# A nanobody against a DUF3006 domain-containing protein

The target is a DUF3006 domain-containing protein from Bacillota.

Target sequence: MKDKAVVDRIVDGLHAVLLVGESEEERIVPLARLPEGVREGMWLEVRFDGETLVEAEIDHEETERVKKRIAAKLEALRRRGLKGM

Starting nanobody, numbered sequentially along the chain: QVQLVESGGGLVQAGGSLRLSCAASGSIFRMLIMGWYRQAPGKQREVVATSLIGGTTAYADSVKGRFTISRDNDKNTVDLQMNNLKPEDTADYYCRAFVTDRGGRLSEYWGQGTQVTVSS

This is the structural model for those sequences.
Amino acid sequence: MKDKAVVDRIVDGLHAVLLVGESEEERIVPLARLPEGVREGMWLEVRFDGETLVEAEIDHEETERVKKRIAAKLEALRRRGLKGM
Amino acid sequence: QVQLVESGGGLVQAGGSLRLSCAASGSIFRMLIMGWYRQAPGKQREVVATSLIGGTTAYADSVKGRFTISRDNDKNTVDLQMNNLKPEDTADYYCRAFVTDRGGRLSEYWGQGTQVTVSS
């Protein structure tokens, strides 16, 4: 069964800290075990066997959806700030 | 709270061997990564070797084939066996650990370091 995860940060260029599932449990995996091109803020679908990452795929749709949501929030805040609050 | 204590550093001739050890103590639920880092005079700190809780290891290219990291999850220790030492391995060596609590929150800890000097 796969979980959604987001790349929280990359450590030493070797490891990725993931926030996994609804609980946002922090896990660390080797960056080499992730698909090429993974960066901070990307969403993944992951599967673990115990402590070992066994599958990982970039969720491009979720990644783009989150980017659009953040951009919309920033634009709304800028409009509120320009008009006063 | 977690404390990391390194040991095993010292002076050794080129070609020799040393074994570094790091013991973690304190309130430890899960130790996700333990690893060794080093900082030579005038240089930035660099990763030497890491061991993930699932057994995966990684090494800096400069130490592959000469250094071996081993981890004991029961004792919360990580060792670094350093063979065929070279003068360029001279540095302060630091243990680092990433631990989570029962709520899944990650914390990072460093040891105070142990000096390794390799004479030619």

Every structure and binding effect described here is computed rather than measured.

## CDR3 and CDR2 near target residues 25–30

The first candidate mutates the binder's Thr100 to Gln, in CDR3. The starting design has no reliable pose, so the threonine has no known partners. Against that design, the predicted outcome is a gain, and this candidate becomes the current lead. Gln100 hydrogen-bonds to the target's Glu25 and to the backbone of Glu26. Its longer side chain probably brings an amide within reach of groups that threonine would miss.

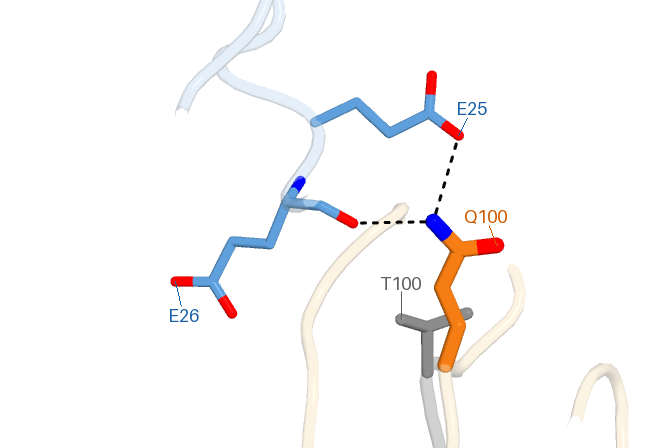
Thr100 to Gln beside the target's Glu25 and Glu26, with the old side chain gray, the new one orange and target residues blue. Each close-up shows one of several predicted models, with close polar atoms joined by dashes; the text goes by what most predictions agree on, which may be fewer bonds.

Next comes Leu52 to Arg, in CDR2, where the leucine rests against the target's His15, Ile28, Val29 and Pro30. The prediction reads as a large loss in affinity, so Leu52 stays. The binder no longer settles into a dependable pose, probably because a long, charged side chain suits this mostly nonpolar patch poorly.

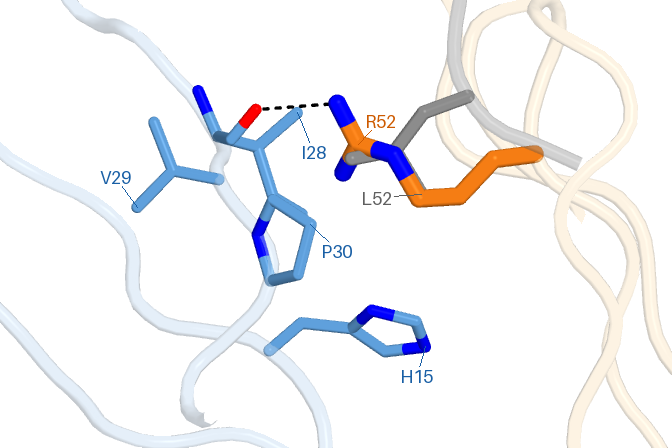
Leu52 to Arg, with the target's His15, Ile28, Val29 and Pro30.

## CDR2 near the target's Glu51 and Thr52

Gly54 to Asn adds a side chain where the binder has no consistent target contact. Owing to this mutation, the modelled complex strengthens, and Asn54 is carried forward. It lies against the target's Glu51 and hydrogen-bonds to Thr52. These additions appear to outweigh the loss of contacts between the binder's Val47, Thr50 and Thr56 and the target's Asp12, His15 and Pro30, respectively.

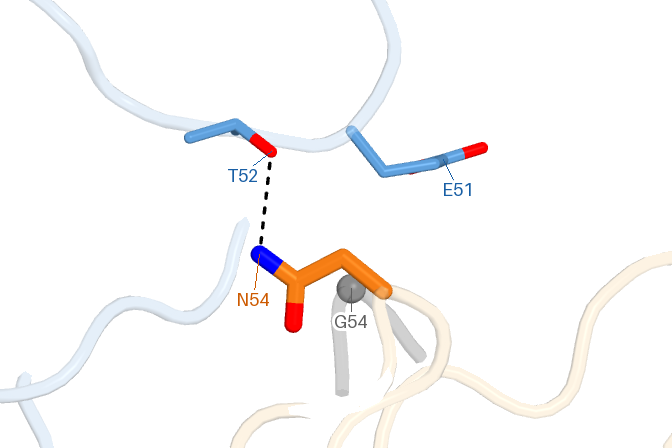
Gly54 to Asn, with the target's Glu51 and Thr52.

## CDR3 and CDR1 along the target's Glu26 strand

The binder's Leu106, in CDR3, nestles against the target's Val17 and Glu26 and hydrogen-bonds to Glu26 through its backbone. If Leu106 is mutated to Trp, binding is predicted to be far poorer, and the lead is unchanged. No convincing pose emerges. Tryptophan is also hydrophobic, but its rigid double ring may be too large for the space.

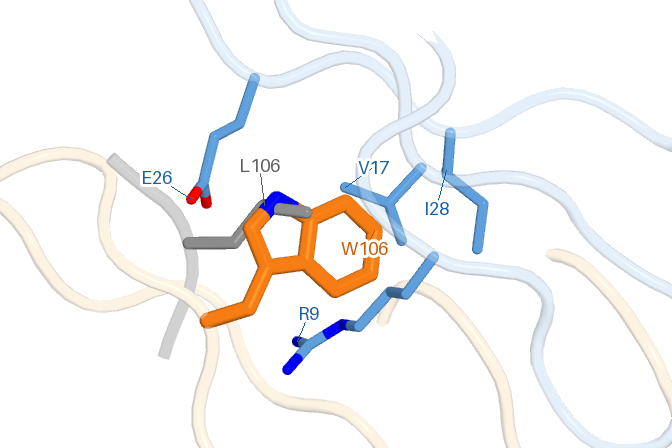
Leu106 to Trp, with the target's Arg9, Val17, Glu26 and Ile28.

In CDR1, Leu32 to Ser replaces a side chain that leans on the target's Ile28. Compared with the current lead, the computed outcome is a large loss, and leucine is retained. Ser32 only grazes Ile28. The binder's Arg30 also moves away from the like-charged target residue Arg27, but any relief seems too small to repay the lost hydrophobic contact.

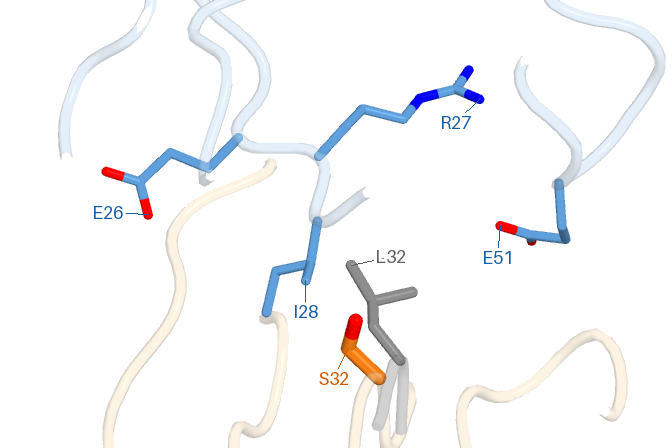
Leu32 to Ser, with the target's Glu26, Arg27, Ile28 and Glu51.

Leu106 to Arg returns to the leucine that meets the target's Val17 and Glu26. The computed verdict is a large drop in affinity, so the mutation is discarded. Arginine could in principle pair with Glu26, yet the pose becomes uncertain. Together with the tryptophan result, this suggests a need for a nonpolar side chain of about leucine's size.

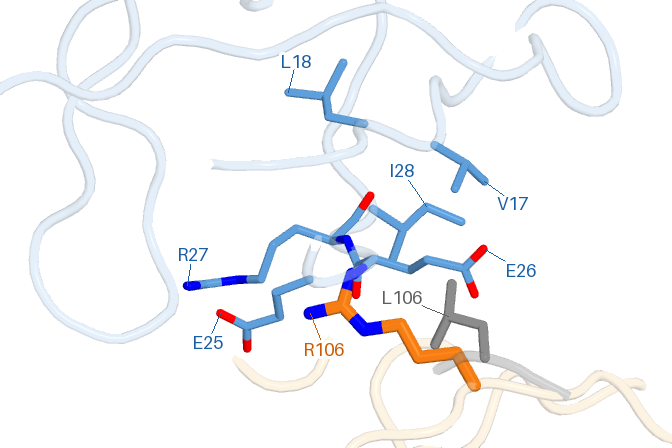
Leu106 to Arg, overlaid on the lead's pose, with the target's Val17, Glu26 and Ile28.

Gly104 to Ser alters a CDR3 residue whose backbone hydrogen-bonds to the backbone of the target's Glu26. With this change the predicted complex weakens greatly, and glycine stays. Ser104 merely brushes the target's Glu24, Glu25 and Glu26, and the binder's Gln100 loses its bond to Glu25, although Val47 and Thr50 recover their earlier interactions. Glycine can adopt backbone angles that other residues resist, and the loop may need that freedom here.

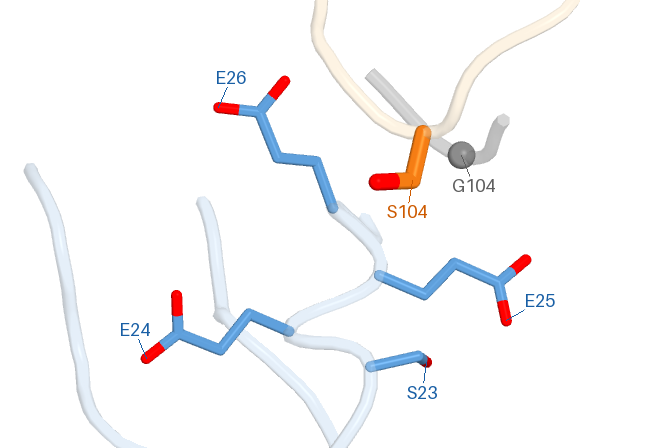
Gly104 to Ser, with target residues Ser23 through Glu26.

## Around the target's Asp12 and Arg33

The binder's Arg96, in CDR3, forms a salt bridge with the target's Asp12. If Arg96 becomes Tyr, binding is expected to be much poorer, so the lead keeps its arginine. The candidate has no trustworthy pose. Tyrosine can donate a hydrogen bond but lacks the positive charge that probably anchors the binder to this aspartate.

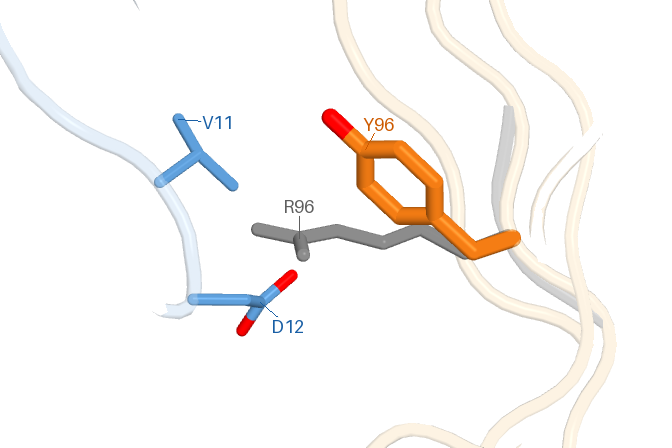
Arg96 to Tyr, overlaid on the lead's pose, with the target's Val11 and Asp12.

Thr56 to Asp changes a CDR2 residue that only skims the target's Pro30. Relative to the current lead, the predicted result is a gain, and Asp56 is adopted. It forms a salt bridge with Arg33, in a helix of the target. The likely benefit is a new charge pair at a position with little to give up.

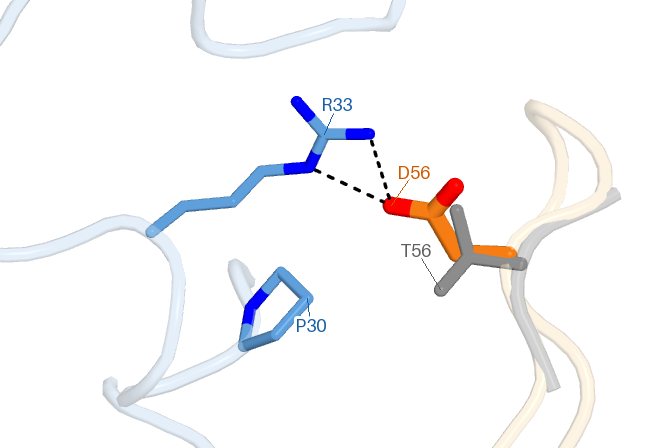
Thr56 to Asp, with the target's Pro30 and Arg33.

## CDR1 by the target's Glu25 and Glu51

Arg30 to Lys concerns a CDR1 residue that forms salt bridges with the target's Glu25 and Glu51 while sitting near the like-charged Arg27. The prediction suggests no real difference in affinity, and Arg30 remains. Lys30 keeps only the bridge to Glu51, and the binder's Arg105 loses its packing against the target's Glu26. Escaping the repulsion from Arg27 may offset these losses, or the contacts may simply be worth little.

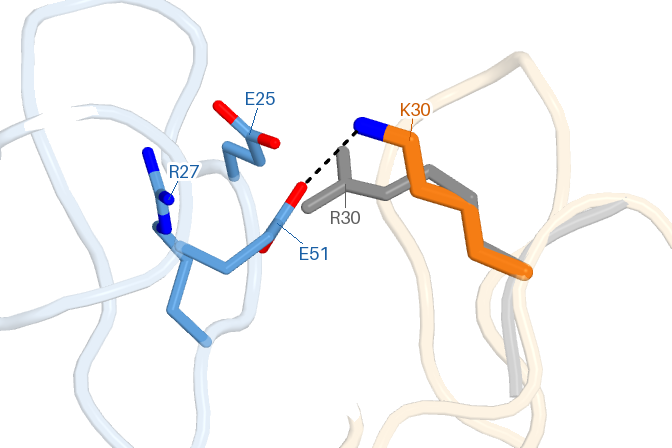
Arg30 to Lys, with the target's Glu25, Arg27 and Glu51.

## The surface around the target's His15 and Ile28

Thr50 to Ile, in CDR2, replaces a small residue set against the target's His15. As a result, the modelled complex weakens sharply, and the mutation is dropped. No pose is well supported. Isoleucine branches as threonine does but is larger and has no hydroxyl, so either crowding or lost polarity could be responsible.

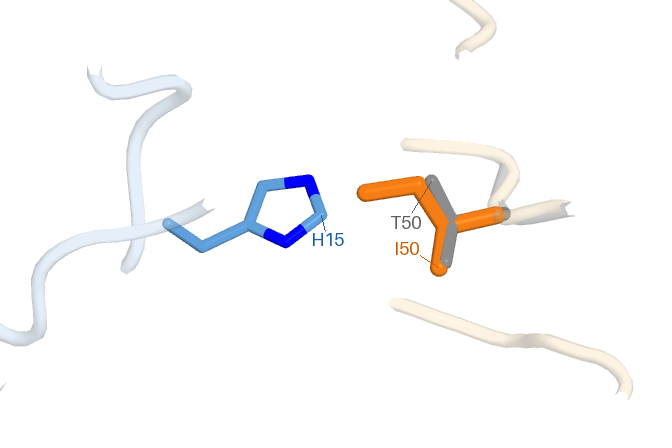
Thr50 to Ile, overlaid on the lead's pose, with the target's His15.

The binder's Ile33, in CDR1, contacts the target's His15 and Ile28. If Ile33 is mutated to Tyr, binding is predicted to be better, making this candidate the current lead. Tyr33 has the same partners, so the contacts alone do not explain the gain. Its broad ring may cover them more fully.

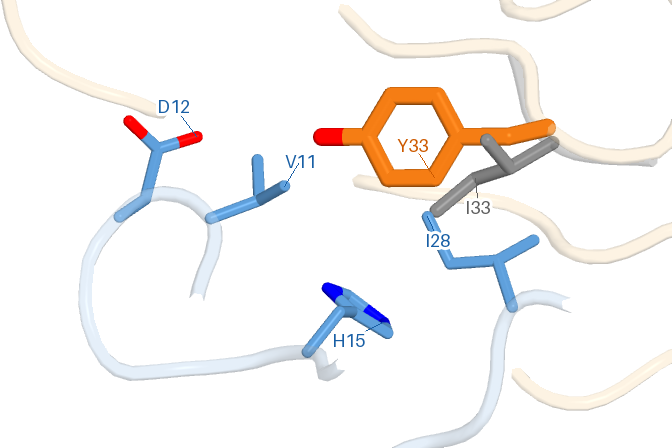
Ile33 to Tyr, with the target's Val11, Asp12, His15 and Ile28.

Ala58 to Val enlarges a CDR2 residue with no lasting hold on the target. Set beside the current lead, the predicted outcome is a wash, and alanine stays. Val58 does reach the target's Leu14 and His15, but the extra contact apparently adds little.

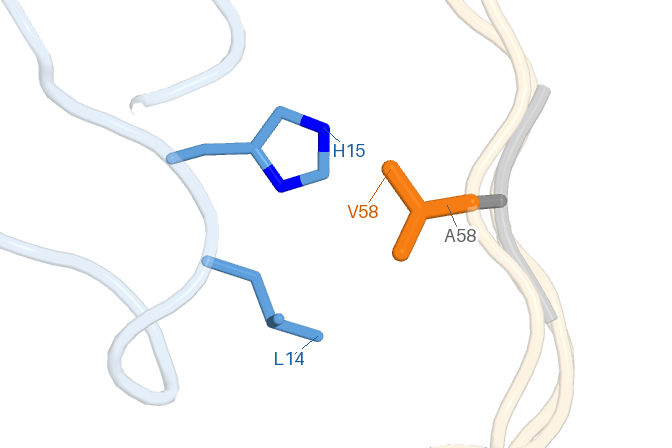
Ala58 to Val, with the target's Leu14 and His15.

Phe98 to Arg, in CDR3, replaces a ring that lies on the target's Val11. The computed reading is a large loss in affinity, so Phe98 is kept. Arg98 forms a salt bridge with the target's Glu26 and touches Ile28, but comes close to the positive Arg9. The binder's Leu52, Asn54 and Ala58 pick up packing contacts, while Gln100 and Gly104 lose their hydrogen bonds to the target's Glu25–Glu26 segment. The new bridge probably cannot pay for the repulsion, the missing ring and the loosened loop.

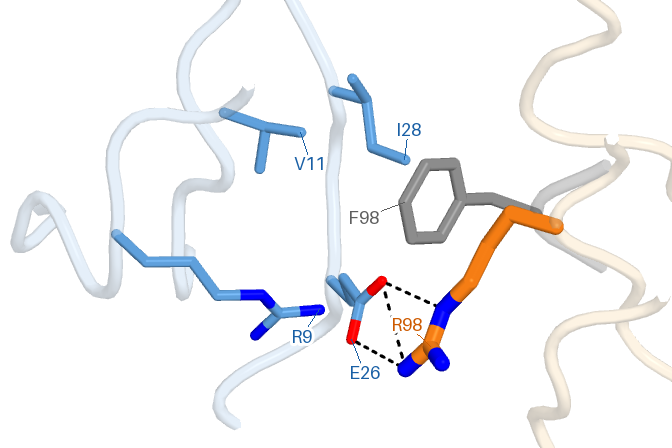
Phe98 to Arg, with the target's Arg9, Val11, Glu26 and Ile28.

## CDR1 and CDR2 from the target's Glu51 to His15

Arg30 to Ser removes the binder's charge that pairs with the target's Glu25 and Glu51 and lies near Arg27. After this mutation the modelled complex holds about as well as before, and the lead is unchanged. Ser30 makes no regular target contact. The arginine's salt bridges therefore seem to bring little net benefit, perhaps because water competes for them and Arg27 opposes the charge.

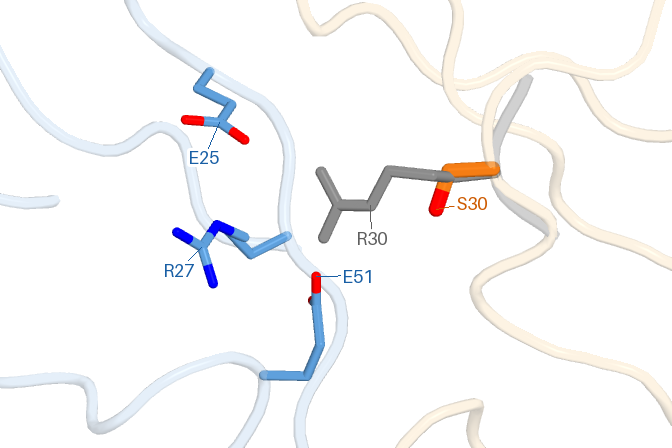
Arg30 to Ser, with the target's Glu25, Arg27 and Glu51.

In the current lead, the binder's Leu52 sits against the target's His15 and Pro30. If Leu52 is shortened to Ala, binding is expected to be far poorer, and leucine is retained. The pose is no longer well defined. Since arginine also fares badly here, the patch probably requires both nonpolar character and enough bulk to fill it.

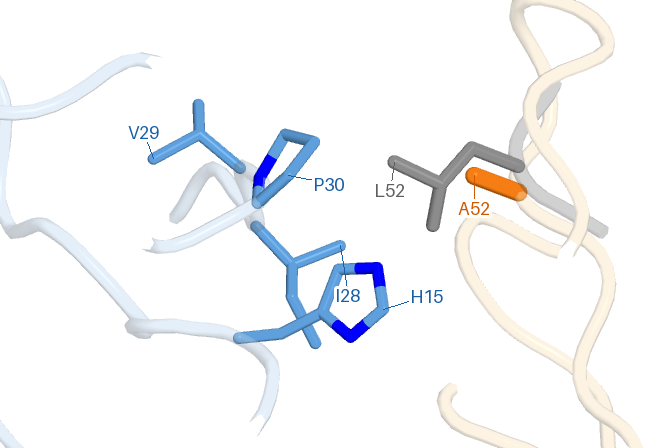
Leu52 to Ala, with the target's His15, Ile28, Val29 and Pro30.

Thr50 to Glu again changes the binder's threonine next to the target's His15. With the current lead as the reference, the predicted outcome is a large loss, so Thr50 stays. The model cannot place this candidate with confidence. A negative charge near the target's Asp12 may hurt, but limited room would account for both the glutamate and isoleucine results.

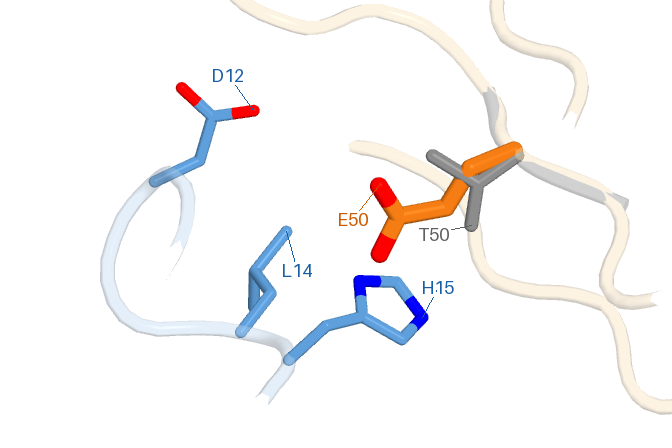
Thr50 to Glu, overlaid on the lead's pose, with the target's Asp12, Leu14 and His15.

Arg30 to Tyr puts a ring in place of the binder's arginine, which bridges to the target's Glu25 and Glu51 beside Arg27. The prediction points to a large fall in affinity, and the mutation is set aside. Tyr30 makes only glancing contact with Glu51. Lost salt bridges cannot be the whole reason, because serine is tolerated without them. The rigid ring may instead disturb how CDR1 sits.

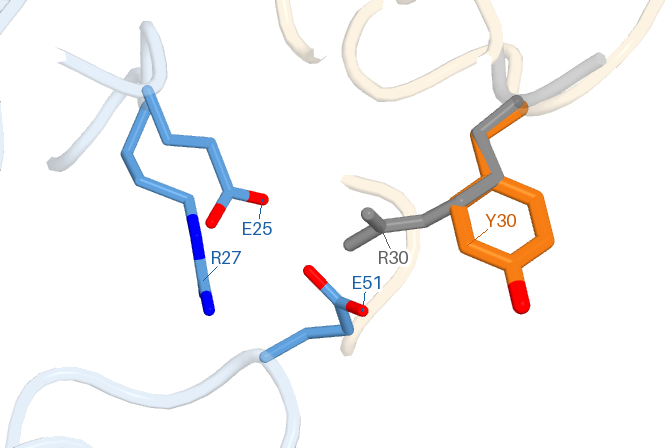
Arg30 to Tyr, with the target's Glu25, Arg27 and Glu51.

## The assembled interface

The best design combines Thr100 to Gln, Gly54 to Asn, Thr56 to Asp and Ile33 to Tyr. It is predicted to bind far better than the starting nanobody, with a confidently modelled interface.

Final sequence: QVQLVESGGGLVQAGGSLRLSCAASGSIFRMLYMGWYRQAPGKQREVVATSLINGDTAYADSVKGRFTISRDNDKNTVDLQMNNLKPEDTADYYCRAFVQDRGGRLSEYWGQGTQVTVSS

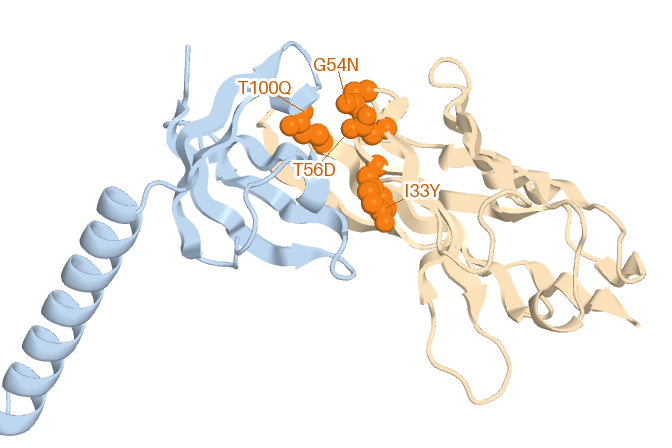
The whole final complex, with the target pale blue, the binder pale orange and the side chains that differ from the start as orange spheres.

The predictions favor a binder that covers the target's Val11, His15, Val17, Ile28 and Pro30 with well-sized hydrophobic side chains: leucine at binder positions 32, 52 and 106, and aromatic rings at 33 and 98. The binder's Thr50 appears to need to stay small beside the target's His15.

Around this core, the models favor the binder's Arg96 opposite the target's Asp12, which the framework residues Tyr37 and Val47 also contact, and the binder's Asp56 opposite the target's Arg33. The binder's Asn54 offers an amide to the target's Thr52, while Gln100, Arg105 and the backbones of Gly104 and Leu106 hydrogen-bond along target residues Ser23 to Glu26.

Binder position 30 accepts arginine, lysine or serine, and position 58 accepts alanine or valine. The predictions argue against charge at 52, 98 or 106, smaller residues at 32 or 52, larger ones at 50 or 106, tyrosine at 30 or 96, and a side chain at 104.